Researcher: How does a nanobody grip a surface that mixes greasy side chains, exposed backbone groups and acidic residues? That is the problem posed by this site on a ChrR-like cupin domain-containing protein from Sphingosinicella.

The target sequence is: MIDEHLITPSEMKWAPMTEGIDVCLLYSSAETGRWTVLFRAQPGSFFGPHRHLGAGEYYVIKGRMCYRMGEAAAGTYGYEPLDVVHDYTNFPEYTELLFTNFGPIAFLDDKGDVASILDHKLLEDMTATAV

The starting nanobody is: QVQLVESGGGLVQAGGSLRLSCAASGYTFLTYTYGWFRQAPGKEREGVAAMIAANGKTLYADSVKGRFTISRDKGKNTVYLQMDSLKPEDTATYYCAARNIFTGSGEYDHWGQGTQVTVSS

Predicted starting complex, target first:
Amino acid sequence: MIDEHLITPSEMKWAPMTEGIDVCLLYSSAETGRWTVLFRAQPGSFFGPHRHLGAGEYYVIKGRMCYRMGEAAAGTYGYEPLDVVHDYTNFPEYTELLFTNFGPIAFLDDKGDVASILDHKLLEDMTATAV
Amino acid sequence: QVQLVESGGGLVQAGGSLRLSCAASGYTFLTYTYGWFRQAPGKEREGVAAMIAANGKTLYADSVKGRFTISRDKGKNTVYLQMDSLKPEDTATYYCAARNIFTGSGEYDHWGQGTQVTVSS
């Protein structure tokens, strides 16, 4: 059975991911490994290098996201194919974006090896412990 | 801002056991790797154990394998170092450290104040 899903603003739970970036899990599927989140990022915050182990899609609601493709201002849609590698992703101003990934994202160390995995399970666990 | 507070240090005889605690606050516990480090007077600080909080995966220095165990209690946002079969050479100040798993840096950038462990012969 496919679970119909609705989250109102009052039901949203925000968890800090890293300094200056919070995440709100909107939908996840253990069956497919898909997840959808909102990010909110303070000026100067960033994500380190990572590889998409599933394709990603995003829409910038507010602000600006900067990465190897250039700058994605509010209103920008982006598609990030399977196996794409990004260097640092930076948020020079307050930014909100909707992001869906169809599988995990592998965060990379300075040798380019997988250091950690962001997946549906970690996001679920982060949200379950948010206060 | 991540804050780390160690406790549980003290004086113990060789062969004894001690458990260190590191209480973590100000962030999402599961998005960090935690490390225990130690520094004896006149020596460089060295890594002892590390653990990814989300999945519990661990790494140990060769000098402590089989004697020390790193663990966590996710409900209390606390990381532990159980130290068994203690030796005089384990005497040091022990530090808890953390780094975020999403930033790409391999360096720990959040440190506790340290707790003293003294092992008498």
């Amino acid at each position: 059975m496919i679970d119909e899903h609705l989250i109102t603003p009052s039901e949203m739970k925000w968890a800090p991911m890293t300094e200056g970036i919070d995440v709100c899990l909107l939908y996840s599927s253990a069956e497919t490994g898909r997840w959808t989140v909102l990010f909110r990022a303070q000026p100067g915050s960033f994500f380190g290098p990572h590889r998409h182990l599933g394709a990603g899609e995003y829409y910038v609601i507010k602000g600006r996201m900067c990465y190897r493709m250039g700058e994605a201002a509010a209103g920008t849609y982006g598609y990030e194919p399977l196996d794409v590698v990004h260097d640092y992703t930076n948020f020079p101003e307050y930014t909100e974006l909707l992001f869906t990934n169809f599988g995990p994202i592998a965060f990379l160390d300075d040798k380019g090896d997988v250091a950690s995995i962001l997946d549906h399970k970690l996001l679920e666990d982060m949200t379950a412990t948010a206060v | 801002q991540v804050q780390l507070v160690e406790s549980g240090g003290g004086l113990v005889q060789a062969g004894g056991s001690l458990r260190l605690s590191c209480a973590a606050s100000g962030y999402t516990f599961l998005t960090y790797t935690y490390g225990w480090f130690r520094q004896a007077p006149g020596k460089e600080r060295e890594g002892v154990a590390a653990m990814i909080a989300a999945n519990g995966k661990t790494l140990y220095a060769d000098s402590v394998k089989g004697r020390f165990t790193i663990s966590r209690d996710k409900g209390k946002n606390t990381v532990y170092l159980q130290m068994d079969s203690l030796k005089p050479e384990d005497t040091a100040t022990y530090y808890c450290a953390a780094r975020n798993i999403f930033t790409g840096s391999g360096e720990y950038d959040h440190w506790g104040q340290g707790t003293q462990v003294t092992v008498s012969s």

Numbering runs sequentially along each chain, without an antibody scheme. Where do the two meet?

Modeller: All structures and outcomes here are computed, not measured. In the binder's CDR1, T28, L30 and T31 lie against target P16, M17 and the helix bearing D125 and M126. In CDR3, N100 hydrogen-bonds to target M17 and T18, I101 meets S116, F102 rests against M17, F107 and L118, and T103 touches F46.

Researcher: What does L30->M + N100->L + F102->S + T103->P do to the binder?

Modeller: It is strongly disfavored by the calculation, with no reliable pose. Leucine cannot make N100's side-chain hydrogen bonds, serine lacks F102's ring, and proline constrains the loop. Any of these could contribute.

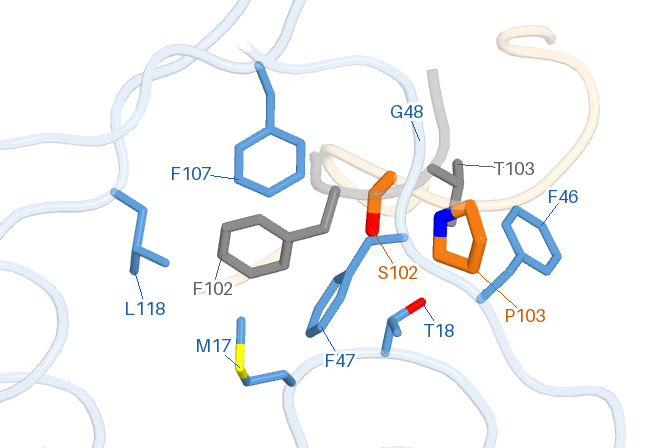
F102->S + T103->P, overlaid on the earlier pose near target M17, F46 and F107, with old side chains gray, new ones orange and target residues blue. Throughout, dashed lines are the polar contacts of just the one model drawn; the text counts only contacts that most of the models share.

Researcher: And T28->V + L30->I + I52->L + F102->W?

Modeller: This is predicted to be highly deleterious, and its placement is uncertain. Valine removes the hydroxyl from T28, which bonds to target P16's backbone, and tryptophan may be too large for F102's space. The individual effects cannot be separated.

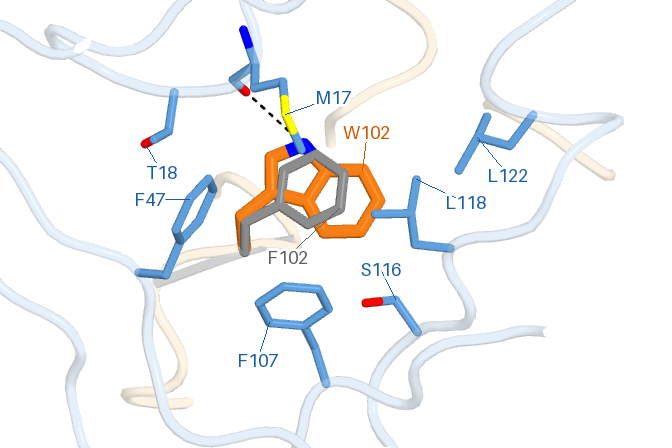
F102->W with target M17, F107 and L118.

Researcher: What about N100->D + T103->M in CDR3?

Modeller: The pair is inferior by the score. D100 keeps the hydrogen bond to target T18 but loses the one to M17's backbone, plausibly because aspartate lacks asparagine's donor group. M103 packs against T18 and F46 but gives up the backbone bond to Y88. Binder T28 also loses touch with target M126.

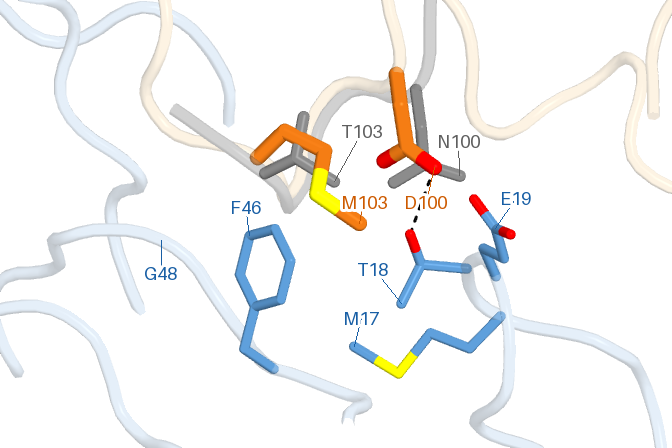
N100->D + T103->M with target M17, T18 and F46.

Researcher: How does I52->L + N100->L fare?

Modeller: It is computed to be very unfavorable, with no dependable binding geometry. I52, in CDR2, only grazes target A115, so I suspect the loss of N100's hydrogen bonds to M17 and T18 matters more.

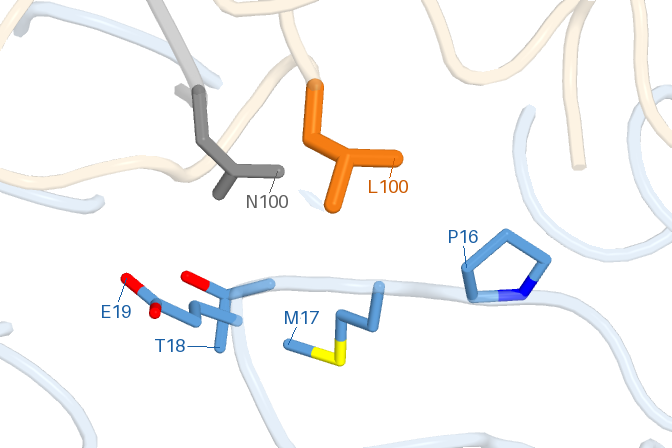
N100->L with target M17 and T18.

Researcher: Take T28->M + F102->M + T103->L + G104->K.

Modeller: The calculation heavily disfavors it and settles on no pose. Methionine replaces F102's flat ring with a flexible chain, while lysine adds bulk where G104 skims target G48, P49 and Y88. Either might disturb CDR3.

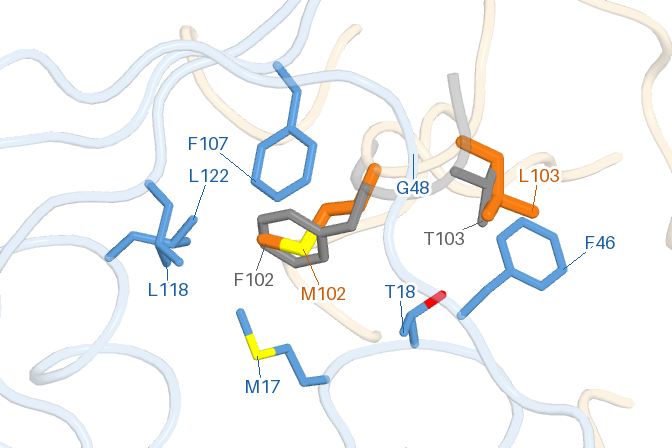
F102->M + T103->L with target M17, F46 and F107.

Researcher: What happens with T31->D + I101->E + T103->I + G104->P?

Modeller: That mutant is far inferior by the score and cannot be placed reliably. It puts negative charge where T31 meets target M17 and M126 and where I101 meets S116. Desolvating those charges could be costly, as could stiffening the loop with proline.

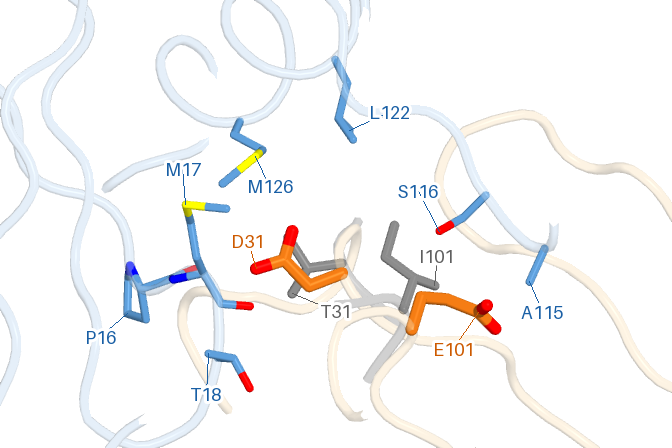
T31->D + I101->E, overlaid on the earlier pose near target M17, S116 and M126.

Researcher: And T28->L + I52->L + T103->G + G106->D?

Modeller: This is predicted to be beneficial and becomes the best design so far. L28 gives up threonine's hydrogen bond but keeps target P16 and M126 and reaches T129, suggesting that a longer nonpolar group suits this spot. L52 still only grazes A115. G103 loses its packing on F46 and its bond to Y88. Where G106 had no steady contact, D106 hydrogen-bonds with target D110, despite sitting near the like charges of D109 and D110. All four mutations carry forward, sharing the credit.

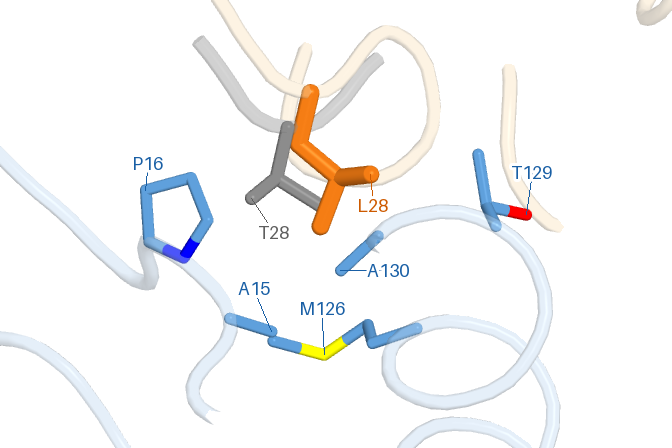
T28->L with target P16, M126 and T129.

Researcher: From that design, what does L30->I + R99->K do?

Modeller: It is favored by the calculation, so both mutations join the best design so far. I30 keeps leucine's contact with target D125 and adds M126, perhaps because its branching fits the helix better. Neither arginine nor lysine at 99 contacts the target steadily, though an indirect effect remains possible.

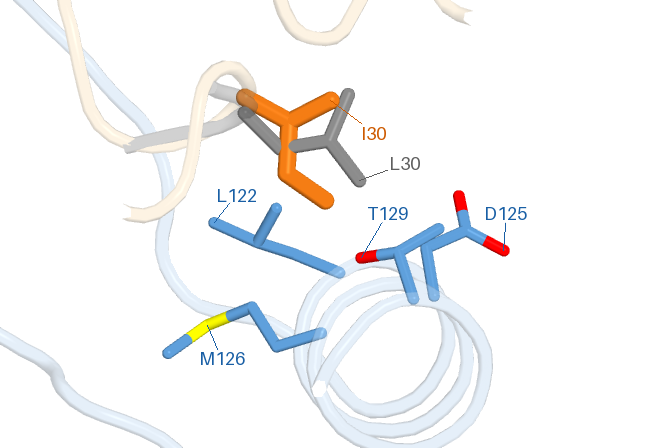
L30->I with target D125 and M126.

Researcher: What about L52->Y + A54->L in CDR2?

Modeller: That is computed to be unfavorable. L52 and A54 brush target A115 and L122, respectively, and neither larger replacement makes a steady contact. Such small contact changes do not really explain the decline.

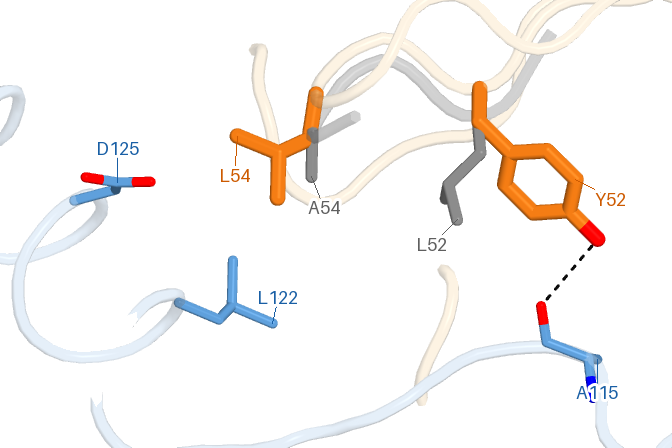
L52->Y + A54->L with target A115 and L122.

Researcher: How about I101->L + F102->P + G104->L + D106->Y?

Modeller: It is predicted to be severely deleterious, leaving no trustworthy pose. In the best design so far, F102 also reaches target L122 and M126, and its backbone pairs with G48. Proline removes both the aromatic ring and the backbone NH. G104's backbone bond to Y88 and D106's bonds to D110 may suffer too.

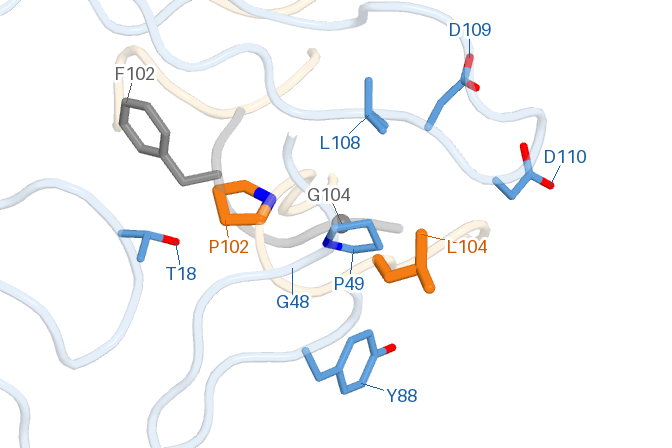
F102->P + G104->L with target G48, Y88 and D110.

Researcher: In CDR1, what comes of L28->R + I30->P?

Modeller: The result is much inferior by the score. L28 packs against target P16, M126 and T129, whereas R28 merely brushes P16, T129 and V131. P30 retains D125 and M126 and adds L122. The lost packing at 28 is a plausible cause, although proline may also strain the loop.

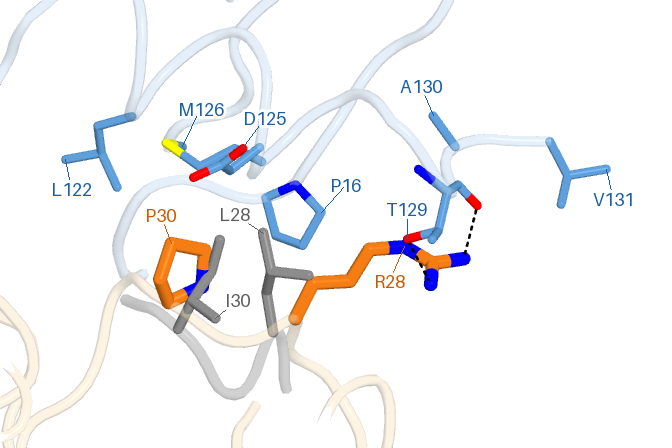
L28->R + I30->P with target P16, M126 and T129.

Researcher: And I30->H + F102->Y?

Modeller: The calculation strongly disfavors this pair and gives no clear pose. Tyrosine would bring a hydroxyl into F102's nonpolar surroundings, and histidine is more polar than I30, which lies against target M126. Either mismatch could be responsible.

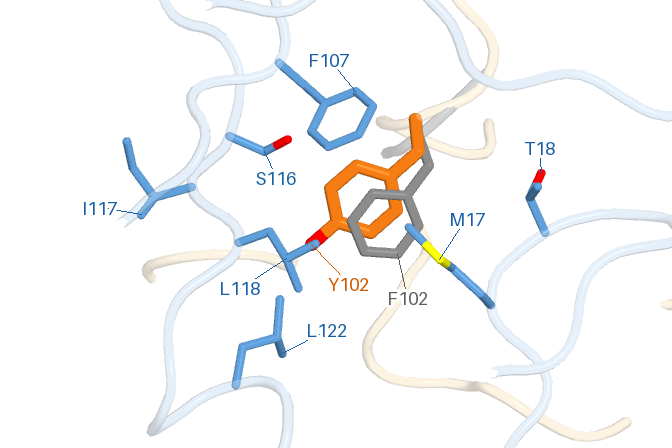
F102->Y, overlaid on the earlier pose near target M17, F107 and L118.

Researcher: Consider L28->E + I30->F + N100->H + G104->D.

Modeller: It is computed to be highly unfavorable, with the pose unresolved. Glutamate puts charge into L28's greasy contact, histidine changes N100's hydrogen-bonding geometry, and D104 could be repelled by target D109 and D110. These are only candidate explanations.

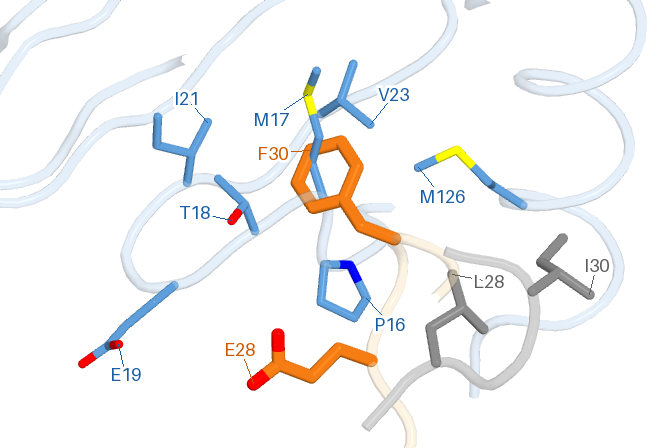
L28->E + I30->F, overlaid on the earlier pose near target P16, M17 and M126.

Researcher: What does L52->I + I101->Y give?

Modeller: A mutant far inferior by the score. Position 52 grazes target A115 either way. Y101 packs against A115 but loses I101's packing and backbone bond with S116, and binder D106 loses its backbone bond to target D110. I infer that the large ring displaces CDR3.

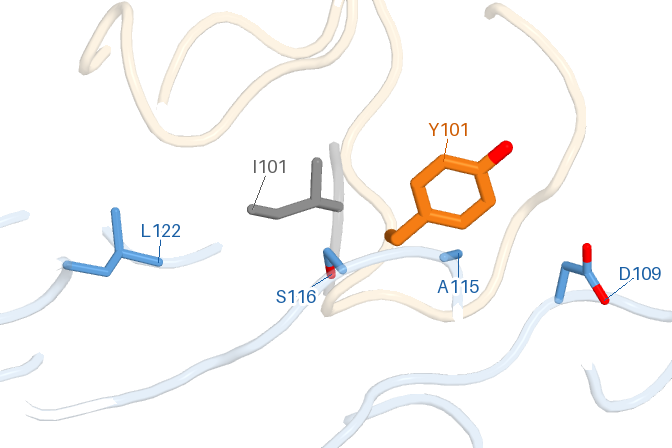
I101->Y with target A115 and S116.

Researcher: And L28->M + F102->V?

Modeller: This is predicted to be very deleterious, and no convincing pose emerges. Methionine keeps position 28 nonpolar, so the likelier cause is valine, which is probably too short to span target M17, F107 and L118 as F102 does.

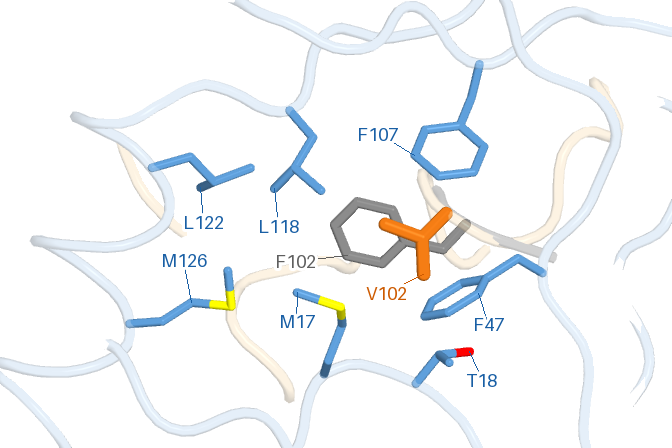
F102->V with target M17, F107 and L118.

Researcher: What about I101->T + S105->I?

Modeller: It is sharply disfavored by the calculation, without a well-defined pose. Threonine offers target S116 less packing surface than I101, and isoleucine adds greasy bulk where S105 skims Y88 and D110. Their effects are not separated.

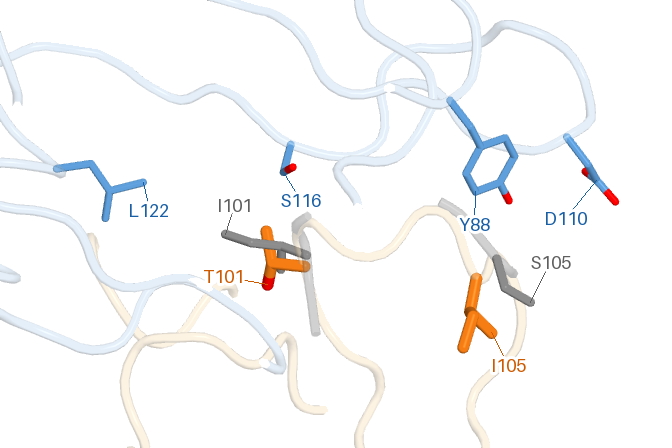
I101->T + S105->I with target Y88, D110 and S116.

Researcher: Which design is best overall?

Modeller: The one carrying T28->L + L30->I + I52->L + R99->K + T103->G + G106->D. It is far superior to the start by the score, with moderate confidence in its predicted interface.

Its sequence is: QVQLVESGGGLVQAGGSLRLSCAASGYLFITYTYGWFRQAPGKEREGVAAMLAANGKTLYADSVKGRFTISRDKGKNTVYLQMDSLKPEDTATYYCAAKNIFGGSDEYDHWGQGTQVTVSS

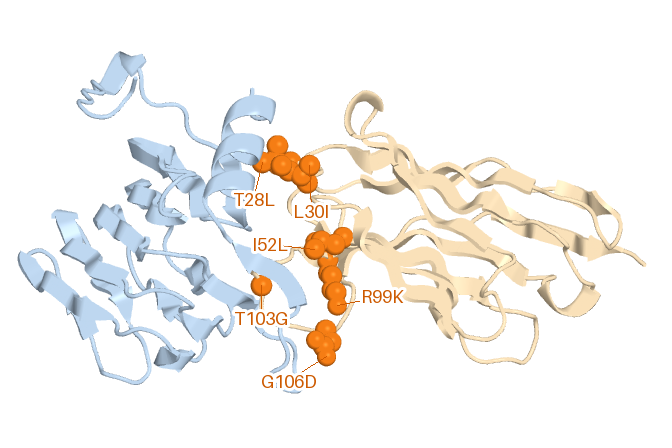
The final complex, with the target pale blue, the binder pale orange and side chains that differ from the start as orange spheres.

Researcher: So what does this target want from a binder?

Modeller: The predictions favor phenylalanine at binder 102, set among target M17, F107, L118, L122 and M126, with its backbone paired to G48. They favor asparagine at 100 for hydrogen bonds to M17 and T18, and isoleucine at 101 against S116. Every mutant altering one of these fares worse, though always with other mutations present.

In CDR1, they favor aliphatic side chains, L28 and I30, beside T31 around target M126. Further along CDR3, the preferred design has glycines at 103 and 104, the latter bonding to target Y88, and D106 bonding to D110 despite their shared charge.

With the same caution about combined mutations, the predictions argue against charge at 28, bulk in CDR2 or at 104, proline in the contacting loops, and any of the replacements tried for F102.